# Designing a minibinder against a Brevundimonas DUF6265 protein

The target is a DUF6265 domain-containing protein from Brevundimonas.

Target sequence: MPIIAALAAAAALAEPTAADLSWFSGYWLTCEDGQEVSETWSDPRGGLLAGHGMTLAGGRASFEMFRIAPHEGGVAYFAQPGGQPPVIFPATEVTATRAVFVNPENDFPQRITYTLDGDRLTARIDGQMNGQPQDMEWRYRKAELNARCPT

Starting binder sequence: EYNVELDFPDDVSEEEIELIESAIEIFLKNKYSGFIYRFLYALLLETFGEDADEVMNKVVEEQQ

The predicted pose of the binder on its target:
């Protein structure tokens, strides 16, 4: 009787690269709940995608720089607030339509998930806050660069 | 930590108050994280309705 292998699949999965996340590229806009939220992402260049987010809400604008870049043999999402070191979320899943980035040491969120469906992009955050699960998502549509929400 | 005093509507539960206060604390520690900003504003909008913008302005002005 041969020993039944759990023959580990011989092919190791290749570590993801920024090119695997080219589907991030573009201008993504959501106009839900009277808020204008956008994310702008470059195409992958030299192992990087660079981008920024804008939120117009409450008579205020807020802004964040970010990138997807090499980290520990794979890629990570770098949230780069001005004047602060980046908060790093290593990728734990990358497919043609899904990317998951996790940092268990972050206060909140601990997980960021992007999901692509045609011209729609959903950004979801989740984690624990005071031992309670919390989540939120933004449902973007791909739009022309710098498009505004209708007034 | 933070010195913002908020006048919660009478019908807001202790659990909701604790959530909002925790989100404010995290926002102030991390200052420029867009996700925590978006998360906090959504909570304020649900709890304070049309007053959410004024509350958010108070929180932002109390940043250190």
């Amino acid at each position: 009787m041969p020993i039944i292998a759990a023959l580990a699949a011989a092919a190791a999965l290749a570590e993801p690269t920024a090119a695997d996340l080219s589907w991030f590229s573009g201008y993504w806009l959501t106009c839900e709940d009277g808020q204008e939220v956008s994310e702008t992402w470059s195409d992958p260049r030299g192992g990087l995608l660079a981008g920024h987010g804008m939120t117009l809400a409450g008579g205020r604008a807020s802004f964040e720089m970010f990138r997807i870049a090499p980290h520990e043999g794979g890629v990570a999402y770098f949230a780069q607030p001005g004047g602060q070191p980046p908060v790093i979320f290593p990728a734990t899943e990358v497919t043609a339509t899904r990317a998951v980035f996790v940092n268990p040491e972050n206060d909140f969120p601990q997980r960021i998930t992007y999901t692509l469906d045609g011209d729609r992009l959903t950004a979801r955050i989740d984690g624990q806050m005071n031992g309670q699960p919390q989540d939120m998502e933004w449902r973007y549509r791909k739009a022309e660069l710098n498009a505004r929400c209708p007034t | 930590e933070y010195n913002v005093e908020l006048d919660f509507p009478d019908d807001v539960s202790e659990e909701e108050i604790e959530l909002i206060e925790s989100a404010i604390e995290i926002f102030l520690k991390n200052k420029y994280s867009g996700f925590i900003y978006r998360f906090l504003y959504a909570l304020l909008l649900e709890t304070f309705g049309e007053d959410a913008d004024e509350v958010m302005n108070k929180v932002v002005e109390e940043q250190q």

All structures and effects on binding described here are computed predictions, not laboratory measurements.

## Contacts along the binder's helices

Trial 1, L19V/Y32W/D53M, leaves predicted affinity about the same. The binder's Val19, in helix 1, and Met53, in helix 3, keep their predecessors' contacts with the target's Gln134 and Gly58, respectively. In the binder's loop, Tyr32 rests on the target's Pro81, whereas Trp32 only grazes its Ser62. The mutations may be individually harmless or may offset one another. The starting design remains the current lead.

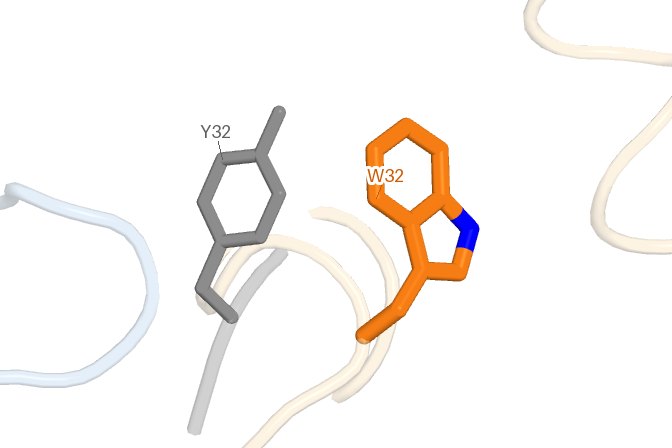
Y32W is shown with the old binder laid onto the new pose, the old side chain gray and the new one orange; target residues, blue in the close-ups, are too distant to appear here. In every panel, a dashed line is a polar contact in that particular model; the text counts only contacts that most of the models share.

In trial 2, M56F is expected to enhance affinity. The binder's Met56, in helix 3, has no stable contact with the target, but Phe56 lies against the target's Gly58 and Arg60. A rigid, flat ring probably suits the exposed backbone of a glycine and the long side chain of an arginine. M56F is carried forward.

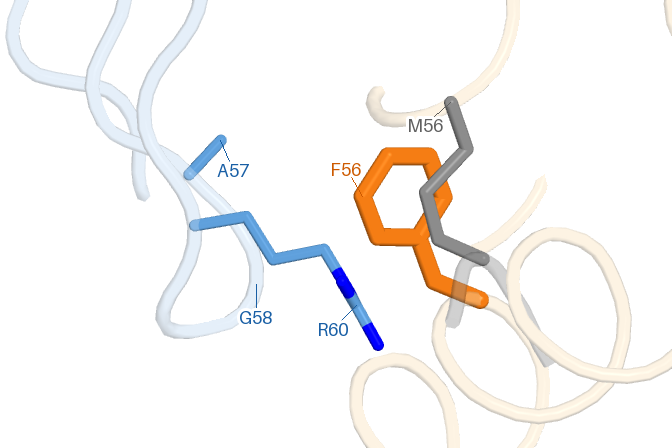
M56F is shown with the target's Ala57, Gly58 and Arg60.

Trial 3 makes R38V in helix 2 and yields a poorer predicted binder. The binder's Arg38 forms a salt bridge with the target's Glu39, hydrogen bonds to its Gln35, Thr55 and Tyr140, and leans on its Val37 and Trp138. Valine offers only nonpolar contact, with the target's Thr55, Met136 and Trp138. The site seems to need both arginine's reach and its charged tip, and Arg38 stays.

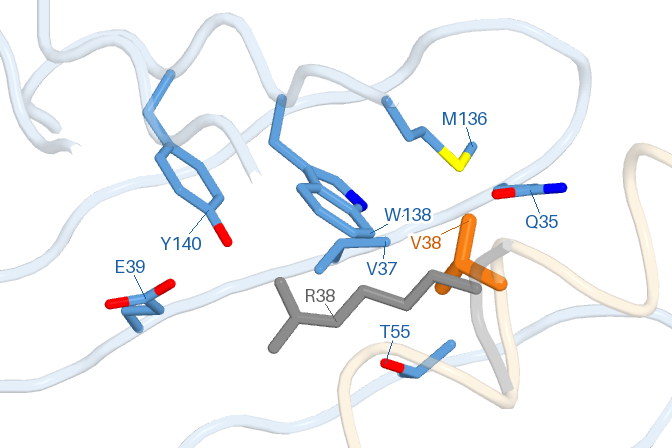
R38V is shown with the target's Gln35, Val37, Glu39, Thr55, Met136, Trp138 and Tyr140.

L45R, in trial 4, is expected to help. Further along helix 2, the binder's Leu45 sits against the target's Asp33, a hydrocarbon beside an acidic loop. Arg45 instead donates a hydrogen bond to the backbone of that aspartate. Positive charge plausibly suits this neighborhood, although no salt bridge appears. The current lead now carries M56F/L45R.

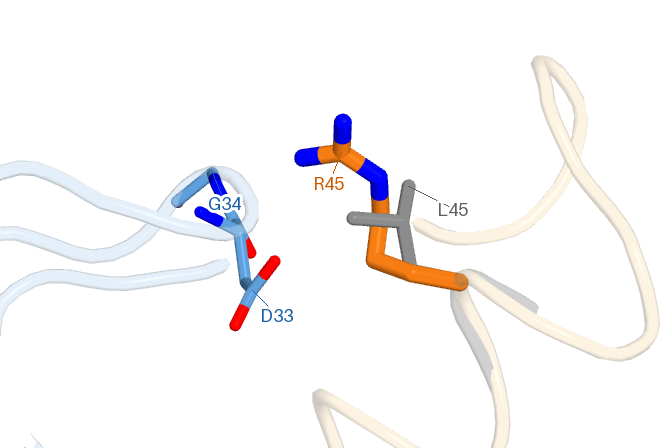
L45R is shown with the target's Asp33 and Gly34.

## Helix 1 and the face of helix 2

Trial 5, L19N/S22I/A23Q, is expected to hurt greatly. In the current lead, the binder's Leu19, Ser22 and Ala23 gather around the target's Met129, and Ser22 also hydrogen bonds to the target's Asn130. The mutant cannot be placed on the target reliably, so its contacts are unknown. Polar amides may be poor neighbors for methionine, and isoleucine lacks serine's hydroxyl, but no single mutation can be blamed. All three are dropped.

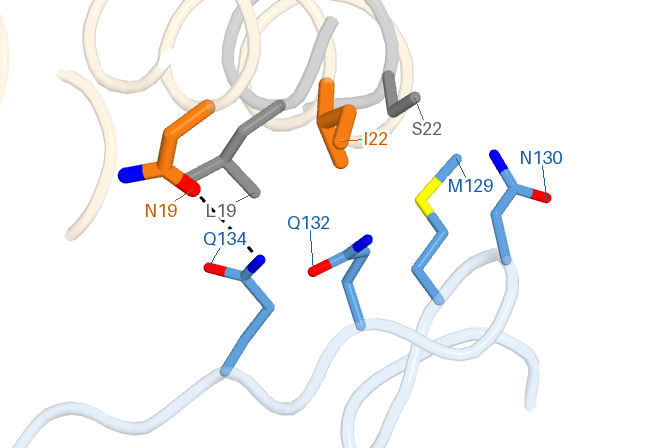
S22I and L19N are shown with the target's Met129, Asn130, Gln132 and Gln134.

Trial 6 combines F35M/F39S/A42F in helix 2, and predicted affinity falls sharply. The binder's Phe35 nestles among the target's Ile112, Ile125 and Trp138; Met35 keeps Ile112 but shifts toward Phe89 and Pro109. The binder's Phe39 spans the target's Phe108, Ile125, Met129, Gln134 and Met136, of which Ser39 reaches only Met136. Phe42 adds the target's Asp33 to alanine's contact with Met136. Stripping two rings from a hydrophobic surface is the likely cost, though the effects are not separated. The set is discarded.

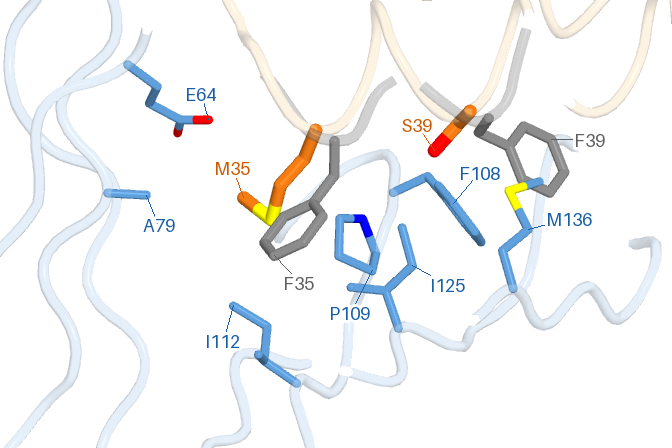
F35M and F39S are shown with the target's Glu64, Ala79, Phe108, Pro109, Ile112, Ile125 and Met136.

## Around the target's Arg60 and Ser62

In trial 7, V60A is expected to reduce affinity. The binder's Val60, in helix 3, lies against the target's Arg60. Alanine still touches that arginine, but the salt bridge to it from the binder's Glu61 disappears. Valine's extra bulk may hold the arginine where its partners can reach it. Val60 is retained.

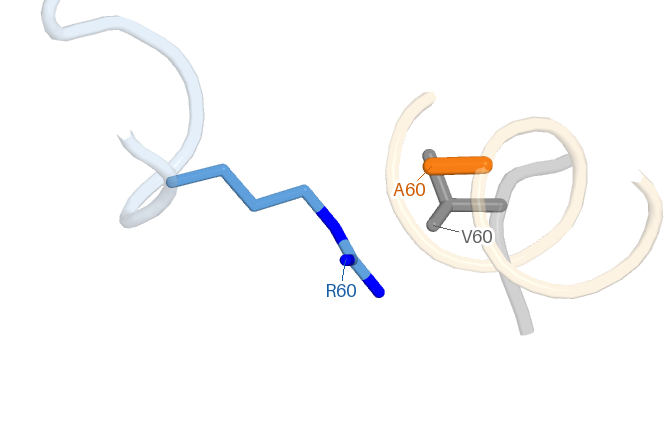
The binder's V60A is shown with the target's Arg60.

Trial 8, K31G/Y37Q/A42G, gives a better predicted binder. The binder's Tyr37 covers the target's Thr55 and Ser62 and hydrogen bonds to the backbone of its Ala57 and Arg60; Gln37 simply hydrogen bonds to Ser62. The two glycines largely give up the contacts that the binder's Lys31 makes with the target's Gln84, and Ala42 with its Met136.

Elsewhere, the binder's Phe35 now reaches the target's Ala123, and the binder's Asn57 settles against the target's Arg60. Smaller side chains may let the binder seat more snugly, but the credit cannot be divided. All three mutations join the current lead.

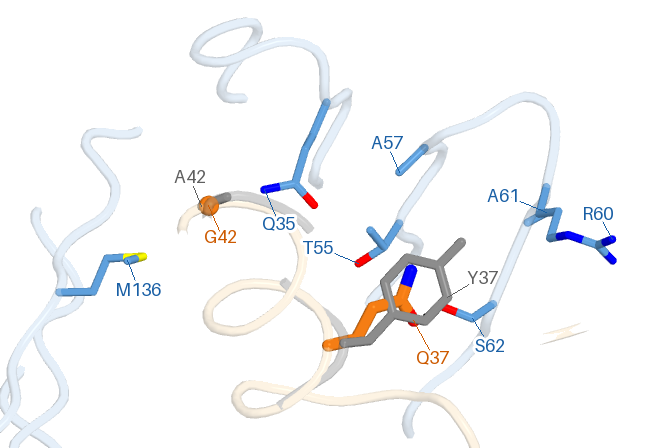
Y37Q and A42G are shown with the target's Gln35, Thr55, Ala57, Arg60, Ala61, Ser62 and Met136.

N57W, in trial 9, is expected to hurt. The binder's Asn57, in helix 3, hydrogen bonds to the target's Arg60 and to the backbone of its Gly58. Tryptophan stays in contact with the arginine but makes neither bond. A small amide apparently serves this spot better than a large ring, and Asn57 stays.

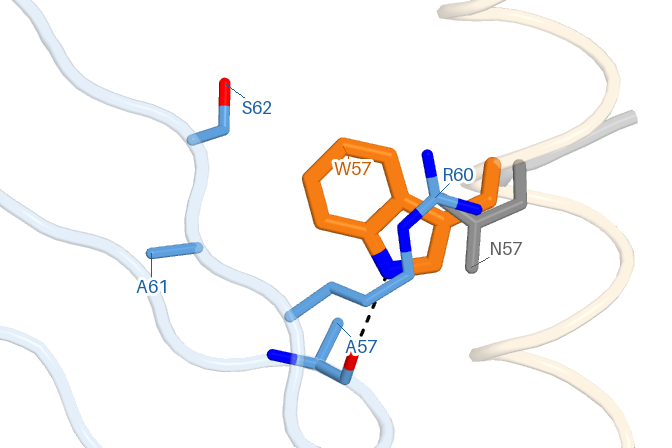
N57W is shown near the target's Ala57, Arg60, Ala61 and Ser62, with the old binder laid onto the new pose.

## Beside the target's Asp33 and Met129

Trial 10, R45K, makes no appreciable difference to predicted binding. In the current lead, the binder's Arg45 now only brushes the target's Asp33 and Gly34, and Lys45 likewise skims Asp33. Together with trial 4, this suggests that a positive or polar side chain near the acidic loop matters more than one particular hydrogen bond. Arg45 is kept.

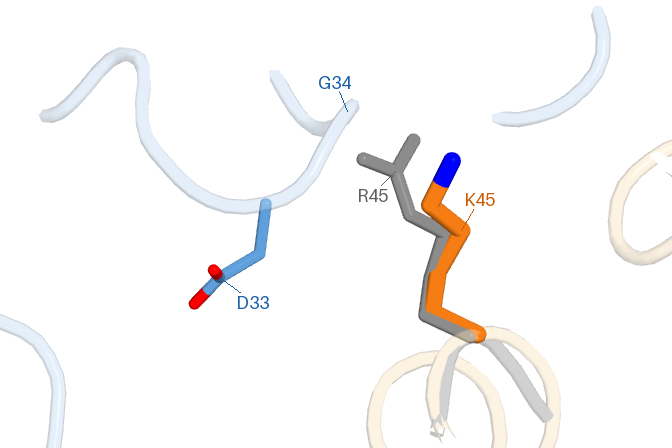
R45K is shown with the target's Asp33 and Gly34.

Trial 11 introduces L19W and produces a much poorer predicted binder. The binder's Leu19 touches both Met129 and Gln134 of the target, while Trp19 keeps only Gln134. That loss hardly explains so large an effect, since valine with only the Gln134 contact is tolerated in trial 1, albeit alongside other mutations. The bulky ring may fit poorly beside helix 1. Leu19 remains.

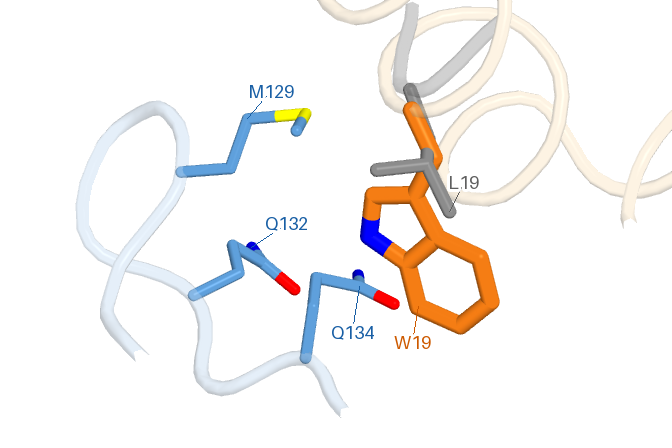
L19W is shown with the target's Met129, Gln132 and Gln134.

## The binder's loop and the adjoining helices

In trial 12, A23S/G34L/F35I is expected to reduce affinity severely. The binder's Ser23 all but loses alanine's contact with the target's Met129. In the loop, the binder's Gly34 scarcely meets the target, whereas Leu34 presses on its Gly53, Met54, Ser62, Phe63 and Glu64. Ile35 keeps the target's Ile125 and gains Pro109, but loses phenylalanine's hold on Ile112, Ala123 and Trp138. The binder's Ser33 also loses its hydrogen bond to the backbone of the target's Phe63. Leucine's new contacts evidently do not compensate, and the set is rejected.

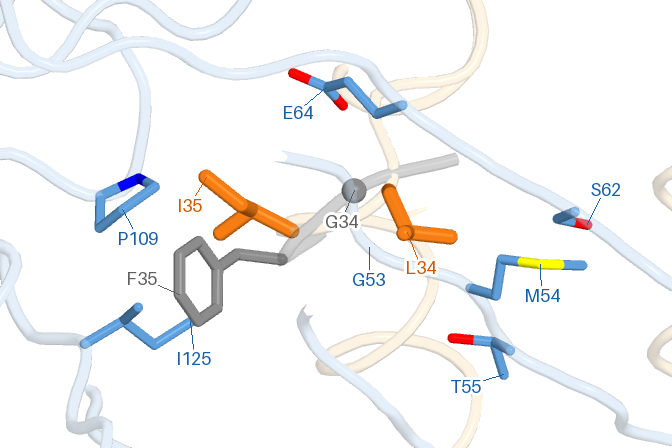
F35I and G34L are shown with the target's Gly53, Met54, Thr55, Ser62, Glu64, Pro109 and Ile125.

Trial 13, G34L/F35I/E61D, is also a poorer predicted binder than the current lead, though by less. The binder's Leu34 and Ile35 make the same contacts as in trial 12, Ser33 again loses its hydrogen bond, and Asp61 preserves glutamate's salt bridge to the target's Arg60. The shared pair is therefore the likely burden: leucine may displace the loop, and isoleucine may underfill the pocket. A23S could account for the steeper fall in trial 12, but E61D also differs between the two. None of these mutations is kept.

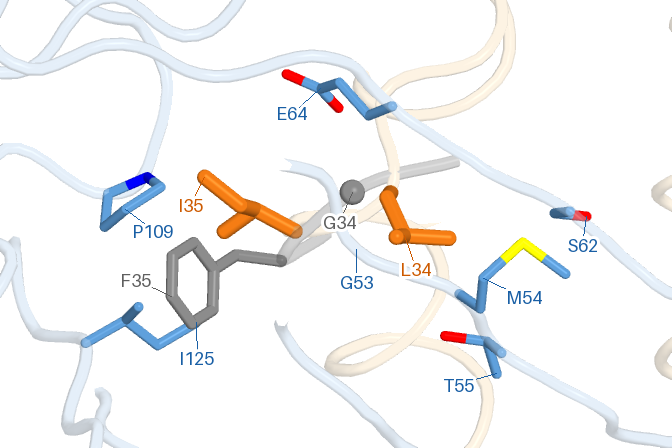
F35I and G34L, here in the design with E61D, are shown with the target's Gly53, Met54, Thr55, Ser62, Glu64, Pro109 and Ile125.

With N30L in trial 14, predicted affinity declines. The binder's Asn30, at the end of helix 1, hydrogen bonds to the target's Asp107. Leucine cannot make that bond and rests on the target's Pro81 instead, while the binder's Ile26 loses touch with the target's Met129. The carboxylate seems to favor a hydrogen bond donor here, so Asn30 stays.

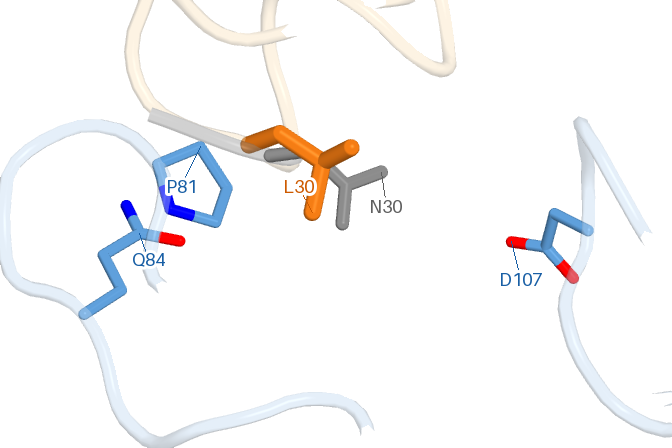
N30L is shown with the target's Pro81, Gln84 and Asp107.

Trial 15, F56V, is expected to hurt badly. By now the binder's Phe56 only grazes the target's Ala57, Gly58 and Arg60, and Val56 has no lasting contact, so direct contacts do not explain the size of the effect. However, the binder's Phe35 loses the target's Ala123, and its Phe39 loses the target's Ile125. The ring at 56 may brace the binder's helices and so position these distant side chains. Phe56 is retained.

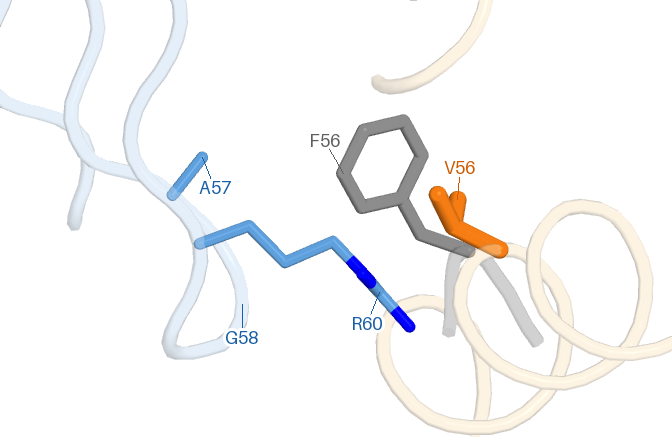
F56V is shown with the target's Ala57, Gly58 and Arg60.

Trial 16, I26S/F35N/F56L, gives a far poorer predicted binder, with no dependable placement on the target. The mutations replace the binder's Ile26, which lies against the target's Asp107 and Met129, along with Phe35 in the hydrophobic pocket and Phe56 in helix 3. Asparagine is probably ill suited to that pocket, but any of the three could contribute. The current lead stands.

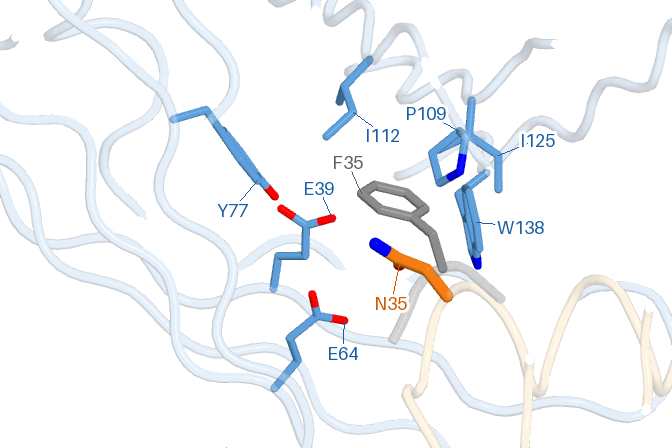
F35N is shown with the target's Glu39, Glu64, Tyr77, Pro109, Ile112, Ile125 and Trp138.

## The interface as a whole

The best design is the one from trial 8, carrying K31G/Y37Q/A42G/L45R/M56F. It is a far better predicted binder than the starting design, and its interface is modelled with confidence.

Final binder sequence: EYNVELDFPDDVSEEEIELIESAIEIFLKNGYSGFIQRFLYGLLRETFGEDADEVFNKVVEEQQ

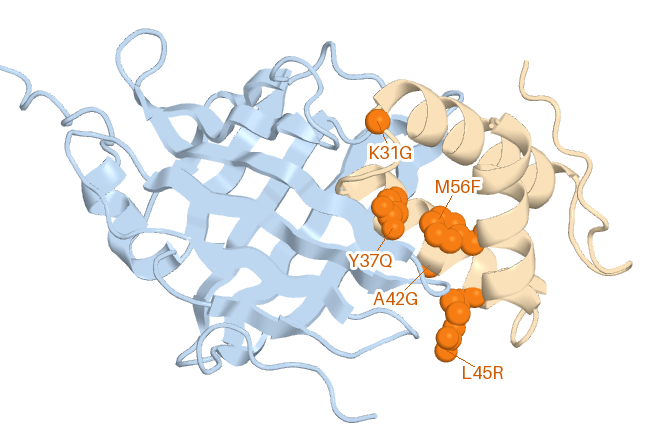
The final complex is shown with the target pale blue, the binder pale orange and the side chains that differ from the start as orange spheres.

The predictions favor a binder whose helix 2 presents phenylalanines at 35 and 39 to the hydrophobic surface around the target's Ile112, Ile125, Met136 and Trp138, although these positions are changed only in combination with others. Between them, the binder's Arg38 supplies a long, charged side chain for the target's Glu39 and Tyr140. Helix 1 does well surrounding the target's Met129 with the modest side chains of Leu19, Ser22, Ala23 and Ile26, and offering Asn30 as a hydrogen bond donor to the target's Asp107.

Around the target's Arg60, the predictions favor the binder's aromatic Phe56, hydrogen-bonding Asn57 and nonpolar Val60, with an acid at 61 completing a salt bridge. Arginine or lysine at binder position 45 suits the target's Asp33 loop, and Gly31, Gln37 and Gly42 are favored as a set.

They disfavor tryptophan at binder positions 19 and 57, nonpolar replacements for Arg38 or Asn30, smaller side chains at 56 and 60, and combinations that remove the rings at 35 or 39, even when a bulkier residue at 34 or 42 adds contacts nearby.